The surface this nanobody covers is a stretch of helices and one adjoining loop on a histidine-containing phosphotransfer protein from rosid plants. Every structure and outcome here is computed, and none is a laboratory measurement.

The target, possibly one domain of the full protein: MMLLLKELLNDNYKEIEQLEDDDNPGFLEEVFDSFWSNSTQLLASIEEDMYKTPPDYISMDKNLHQLKGSSASVGANKIRITVDIIREHLKEENLEIAKGSLRKLKMEHTTLKFKLDDYFQLLKQLGAAGP

The starting nanobody: QVQLQESGGGLVQAGGSLRLSCAASGRIFSRLAMGWFRQAPGKEREFVAAVSASGGTTYYADSVKGRFTISRDNAKNTVFLQMNSLKPEDTAVYYCAGGLFLYDGDGNWLYLYWGKGTQVTVSS

Structure prediction before any mutation:
């Protein structure tokens, strides 16, 4: 299970994991709760802007830049890379290709959330010493 | 839990200076990137300045470059914003924020903790 997470997360995730200790219990889950709230809102805004008539390219790029920063912060490397791909297609005004990449981004986001929720649930079941 | 508390706000005439402080609780402070944001009435919160966990890297919004200086003292769990050459448009509630790793200098990293804010008012 932890090996599957290594394909979705980079070394920044490992550093966050190492910050959790007796003085900061539940820190890792707290970080990802913040990331899910932030990223879900940003994805919804990006999709809304992409389907406006005309599309709001300025707002999309602003929100994609924010999503890139928050993804990098938690080590969600696949998400960060797909954000960069979308930004590149939008610079070239290749809107239909960008829509396809957004669908991929949403899948990567859902997959990571599912796997991390499962992992956190497993830790709770195994943690006799945890809260 | 990390708690952030700002101080040093107040009323100052244009051209004046203020020094904001943000005291943080908890041992995790030295592992957090720290930043200052501001929000004027009727406007969205905007990035002002940020400093890496080590203090080695700083970033500034274009509107404050050359006038504001961010710094931190990890031994005292405190981050500072020295504000010089203040203008009426700097009037806002200033918020201290702590988050993980600086990815870039535009304030787009994940913020975990926010202070309650301190009012800065610059009169003409």
């Amino acid at each position: 299970m932890m090996l599957l997470l290594k394909e979705l997360l980079n070394d920044n995730y490992k550093e966050i994991e190492q910050l959790e200790d007796d003085d900061n219990p539940g820190f890792l889950e707290e970080v990802f709760d913040s990331f899910w709230s932030n990223s879900t809102q940003l994805l919804a805004s990006i999709e809304e802007d992409m389907y406006k008539t005309p599309p709001d390219y300025i707002s999309m790029d602003k929100n994609l830049h924010q999503l890139k920063g928050s993804s990098a912060s938690v080590g969600a490397n696949k998400i960060r890379i797909t954000v960069d791909i979308i930004r590149e297609h939008l610079k070239e005004e290749n809107l239909e290709i960008a829509k396809g990449s957004l669908r991929k981004l949403k899948m990567e986001h859902t997959t990571l959330k599912f796997k991390l929720d499962d992992y956190f649930q497993l830790l709770k079941q195994l943690g006799a010493a945890g809260p | 839990q990390v708690q952030l508390q700002e101080s040093g706000g107040g009323l100052v005439q244009a051209g004046g200076s203020l020094r904001l402080s943000c005291a943080a609780s908890g041992r995790i402070f030295s592992r957090l990137a720290m930043g200052w944001f501001r929000q004027a009435p009727g406007k969205e919160r905007e990035f002002v300045a940020a400093v890496s966990a080590s203090g080695g890297t700083t970033y500034y919004a274009d509107s404050v470059k050359g006038r504001f200086t961010i710094s931190r003292d990890n031994a005292k769990n405190t981050v500072f914003l020295q504000m010089n050459s203040l203008k009426p448009e700097d009037t806002a509630v200033y918020y201290c924020a702590g988050g993980l790793f600086l990815y870039d200098g535009d304030g787009n990293w994940l913020y975990l903790y926010w202070g309650k804010g301190t009012q800065v008012t610059v009169s003409s």

Residues are numbered sequentially along each chain, without an antibody numbering scheme. The binder makes most of its starting contacts through its CDR3 loop, with others from CDR1 and the framework. Each trial edits the best design so far and is compared with it.

The first trial pairs I28V with N108S. In CDR1, I28 rests on the target's N24 and F27. In CDR3, N108 hydrogen-bonds to the target's H65, lies against Q66 and bonds backbone to backbone with S70. Is predicted binding tighter, looser or the same? Much looser, and no reliable pose emerges. Both side chains get shorter and may no longer reach their partners, but this trial cannot separate their effects.

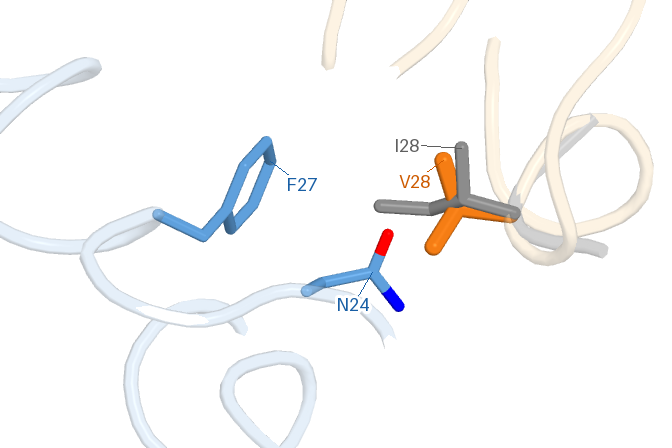
I28V overlaid on the earlier pose near the target's N24 and F27, with the old side chain gray, the new one orange and target residues blue. Throughout, dashed lines are the polar contacts of just the one model drawn; only those that persist from model to model count as bonds in the text.

Which way does modelled binding move with F101V and L110R, both in CDR3? F101 lies against the target's N12, E15 and I16, while L110 touches F35, N38 and S70 and bonds to S73 through its backbone. It moves sharply downward, leaving no dependable pose. A charged arginine beside the target's F35 is a plausible cause, though losing the binder's aromatic ring could also matter.

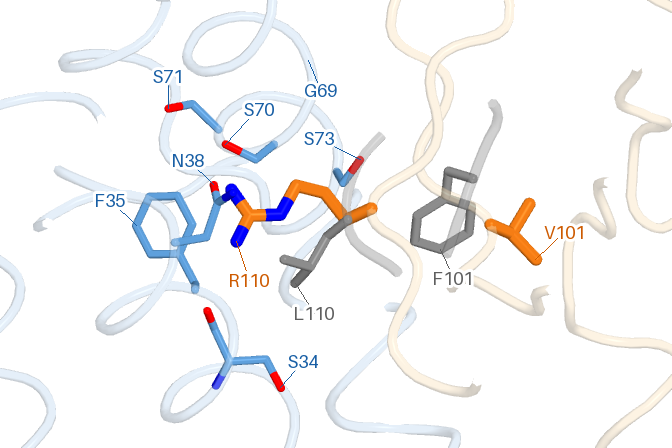
L110R and F101V overlaid on the earlier pose, near the target's F35, N38 and S70.

In CDR3, Y103 covers the target's K68, G69 and A72, and L112 sits on F27 and V31. How do Y103I and L112N change predicted affinity? They lower it greatly, and the binder cannot be placed with confidence. Asparagine brings a polar amide to a greasy patch, a likely cost, but the lost tyrosine may contribute.

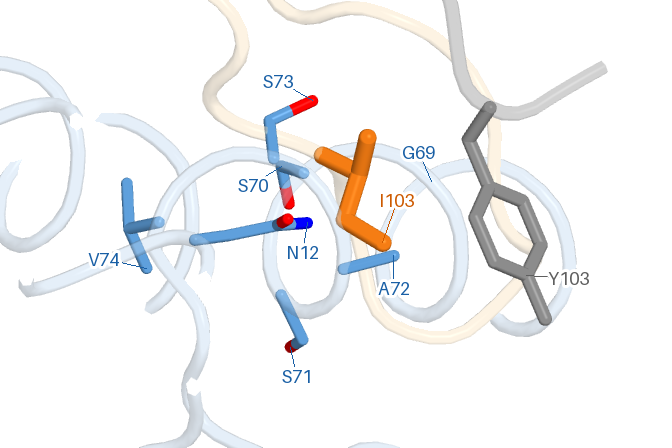
Y103I overlaid on the earlier pose, near the target's G69, A72 and S73.

Does Y103L alone, replacing that same ring over the target's K68, G69 and A72, tighten predicted binding, loosen it or leave it be? It loosens it. The pose shifts, and L103 bonds through its backbone to the target's S70 and S73. CDR1 gains some packing, but the salt bridges from binder R27 to target D23 and from binder E44 to target K62 disappear. The ring may help seat this version of the loop.

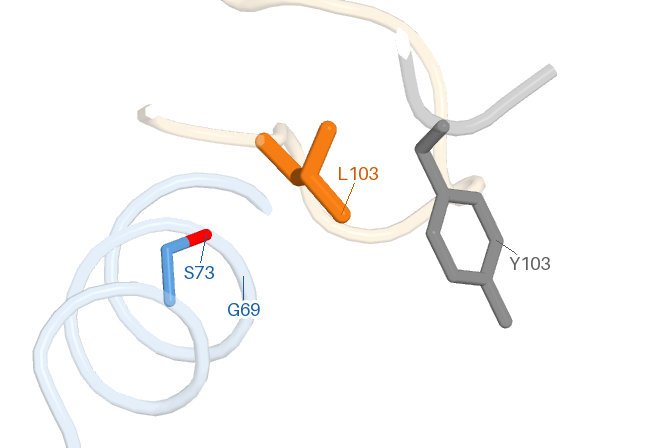
Y103L near the target's G69 and S73, with the old binder overlaid on the new pose.

Where do L100P and N108F take modelled binding? L100, in CDR3, nestles against the target's I16, F27 and V31, and N108 holds H65. They take it steeply downward, with no trustworthy pose. Proline restricts the backbone, and phenylalanine cannot make the amide's hydrogen bond, so either could be responsible.

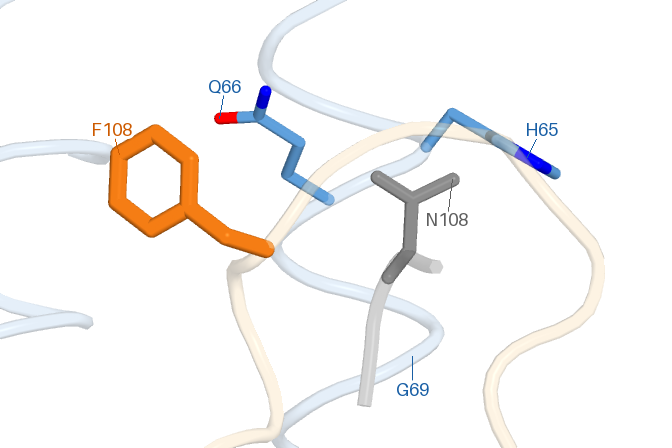
N108F overlaid on the earlier pose, near the target's H65, Q66 and G69.

What does N108S by itself do to predicted affinity, given the asparagine's contacts with the target's H65, Q66 and S70? It lowers it greatly, again without a reliable pose. This edit is enough to account for the first trial, leaving the effect of I28V unknown. Serine is polar too, so the amide's reach and geometry probably matter. The starting design remains the best design so far.

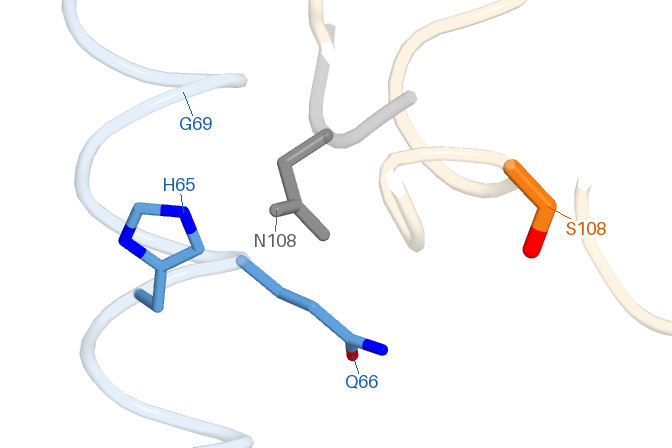
N108S overlaid on the earlier pose, near the target's H65, Q66 and G69.

F101E removes the ring lying on the target's N12, E15 and I16, and D104E lengthens a CDR3 acid that hydrogen-bonds to H65. Is the predicted result tighter, looser or the same? Tighter, and both edits are kept. Neither glutamate holds a steady contact. Instead, the binder's L102 settles against the target's E15 and I16 and bonds to N12 through its backbone. A rearranged loop may explain the gain, though neither edit can be credited alone.

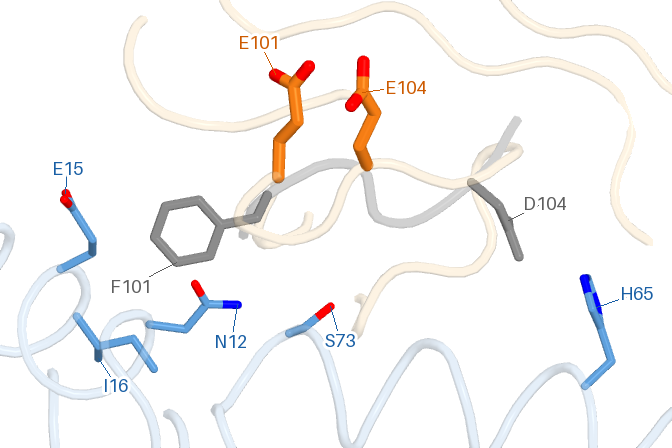
F101E and D104E, with the target's N12, E15, I16 and H65.

Which direction does modelled binding take when L102V shortens that leucine on the target's N12, E15 and I16? Upward, so the edit carries forward. V102 touches the target's A72 instead, while the binder's Y103 leaves G69 and A72. A smaller side chain may sit more easily here, but the contacts alone do not explain the improvement.

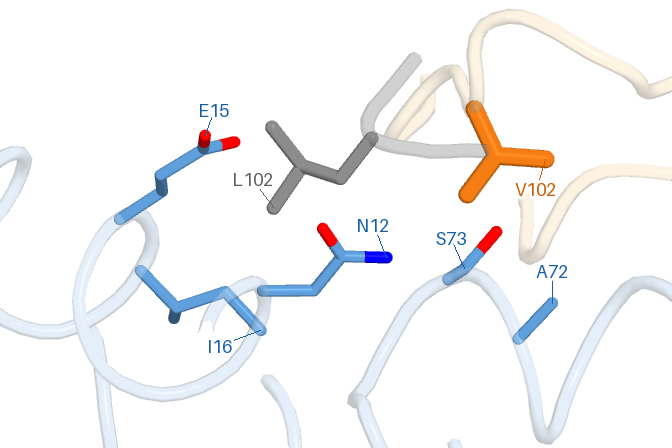
L102V, with the target's N12, E15, I16 and A72.

In CDR3, D106 hydrogen-bonds to the target's H65, and L112 still rests on F27 and V31. How do D106E and L112F affect predicted affinity? They lower it and are dropped. Both new residues keep the same partners, so the contacts offer no explanation, although extra bulk at either site could strain the fit.

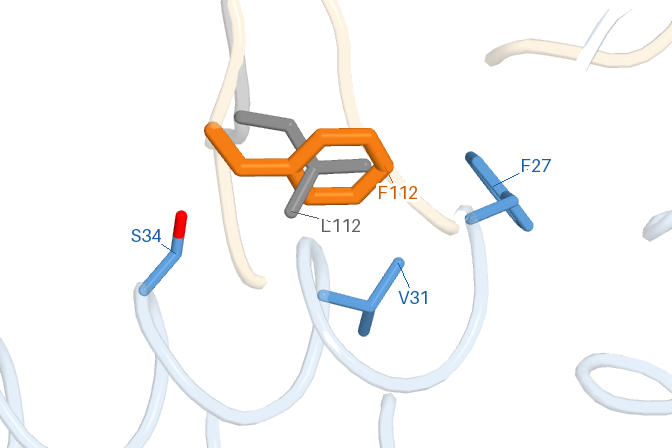
L112F, with the target's F27, V31 and S34.

V102A trims the side chain touching the target's A72. Does the prediction come out tighter, looser or unchanged? Tighter, and this becomes the best design so far. A102 still meets A72, and the binder's E101 gains a backbone hydrogen bond to the target's N12. The progression from leucine to valine to alanine suggests that less bulk lets the loop settle.

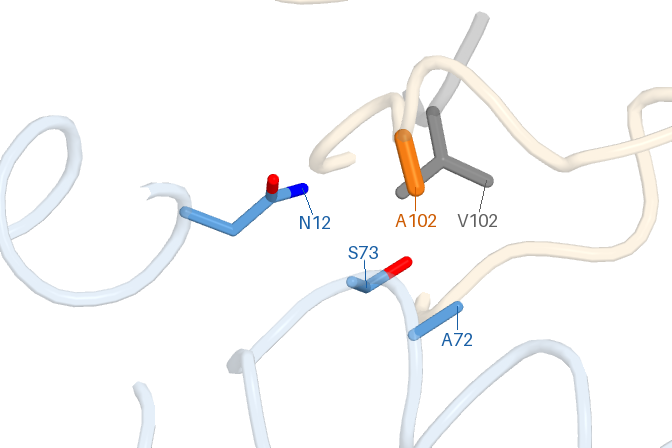
V102A, with the target's N12, A72 and S73.

How does modelled binding move when L112T replaces the leucine on the target's F27 and V31? Far downward, with no dependable pose. Threonine is shorter and carries a hydroxyl, so it probably covers this nonpolar patch poorly. That reading also fits the earlier asparagine, and the phenylalanine trial hints that size matters as well.

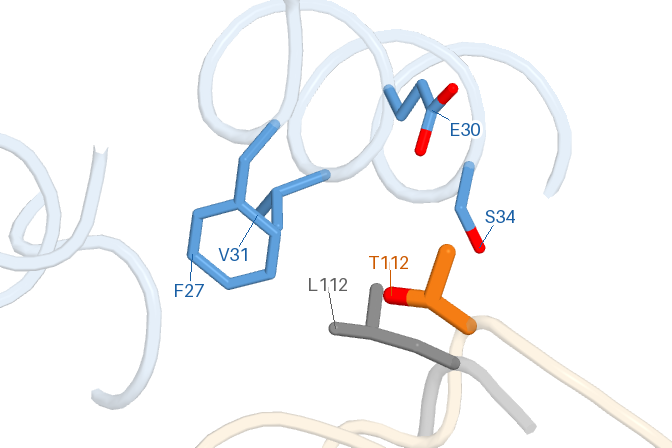
L112T overlaid on the earlier pose, near the target's F27 and V31.

By now the binder's I28 touches only the target's F27, and Y103 merely grazes N12. What do I28L and Y103D do to predicted affinity? They raise it, and both are kept. L28 reaches the target's L19 as well as F27, while D103 has no steady partner. The binder's framework residue Q1 also meets the target's N24, P25 and F27. Leucine's shape may suit the patch better, and the tyrosine may have become dispensable once the loop moved, but the edits are not tested separately.

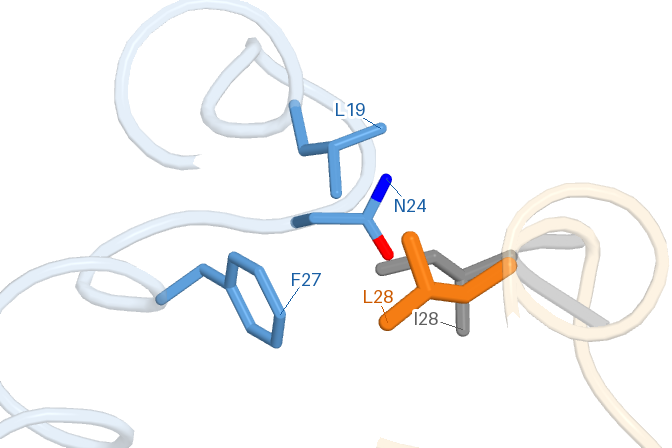
I28L, with the target's L19, N24 and F27.

L110 lies against the target's F35, N38 and S70, with its backbone bonded to S73. With L110Q, is predicted binding tighter, looser or the same? Looser. Glutamine adds hydrogen bonds to the target's S34 and S70 but loses N38. Those bonds probably fail to repay the cost of stripping water from an amide beside an aromatic ring.

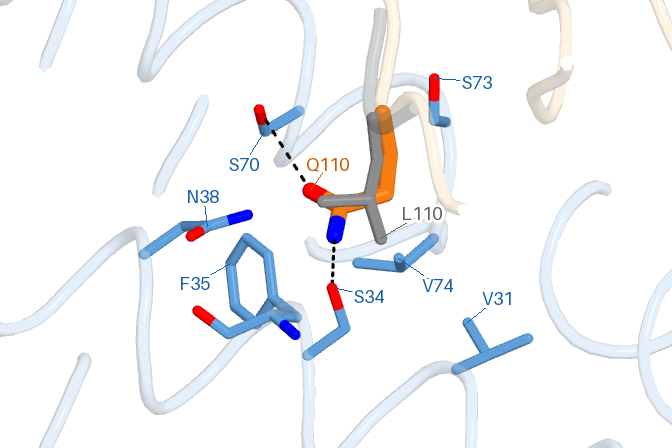
L110Q, with the target's S34, F35, N38 and S70.

Which way does modelled binding go when L110A shrinks the same leucine on the target's F35, N38 and S70? Downward. Alanine keeps the target's S70 and S73 but reaches neither F35 nor N38, and the binder's Q1 loses its hold on P25, F27 and E30. Being nonpolar is apparently not enough without the length to fill this site.

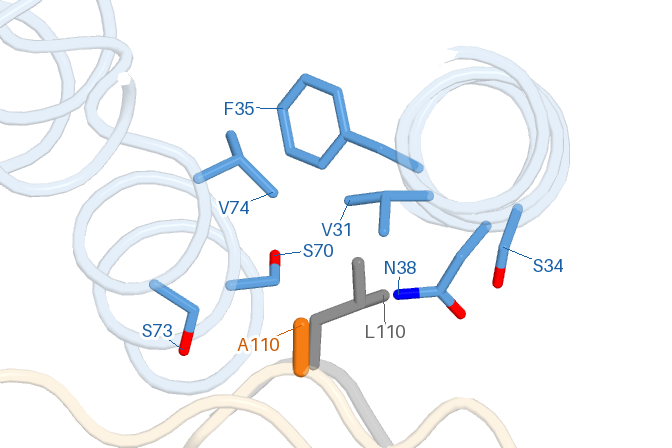
L110A, with the target's F35, N38, S70 and S73.

The binder's L100 now touches the target's I16 and V31 and bonds through its backbone to S73, while L110 remains on F35, N38 and S70. How do L100V and L110Y change predicted affinity? They lower it. V100 loses the target's V31, while Y110 keeps the leucine's partners and adds hydrogen bonds to S34 and the backbone of F35. The binder's N108 and W109 lose their backbone bonds to the target's Q66, and its E104 slips off R80. Either edit could be disturbing the loop's fit.

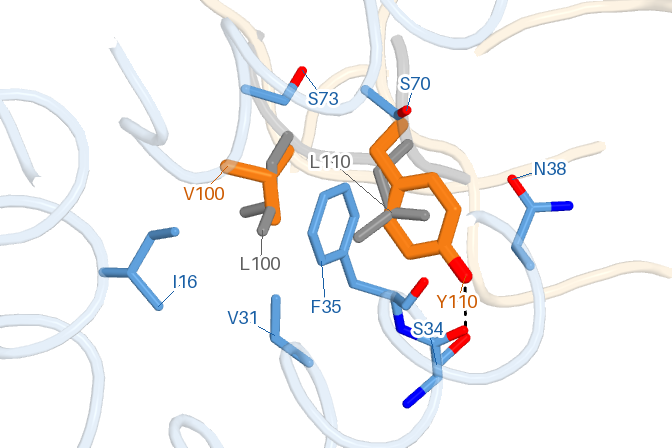
L110Y and L100V, with the target's I16, V31, S34 and F35.

The best design overall carries I28L, F101E, L102A, Y103D and D104E. It is predicted to bind far better than the start, with a confidently modelled interface.

Its sequence: QVQLQESGGGLVQAGGSLRLSCAASGRLFSRLAMGWFRQAPGKEREFVAAVSASGGTTYYADSVKGRFTISRDNAKNTVFLQMNSLKPEDTAVYYCAGGLEADEGDGNWLYLYWGKGTQVTVSS

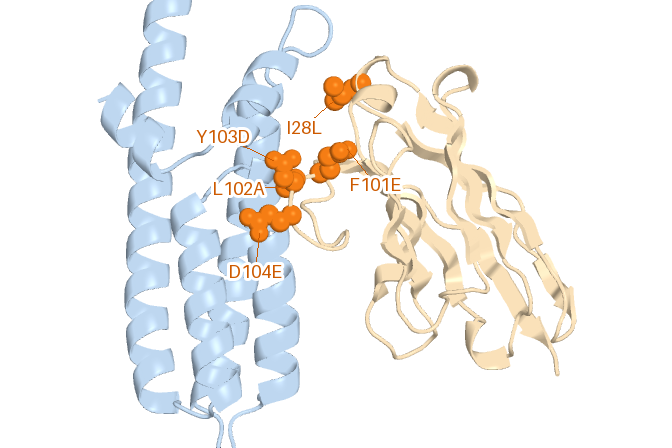
The final complex, with the target pale blue, the binder pale orange and the side chains that differ from the start as orange spheres.

The predictions favor leucines on this target's nonpolar patches: binder L112 on F27 and V31, and L110 beside F35. L100 on the target's I16 and V31 and L28 on its L19 and F27 extend that cover, though neither is tested alone. The target's H65 appears to want the amide of binder N108, with D106 alongside, and its A72 is best met by a small residue at binder position 102.

Around this core, the final model pairs binder R27, E44 and E104 with the target's oppositely charged D23, K62 and R80, and it tolerates acids in place of the rings at binder positions 101 and 103. The predictions argue against serine at 108, bulk at 102, and polar or undersized side chains at 110 and 112, even where they add hydrogen bonds.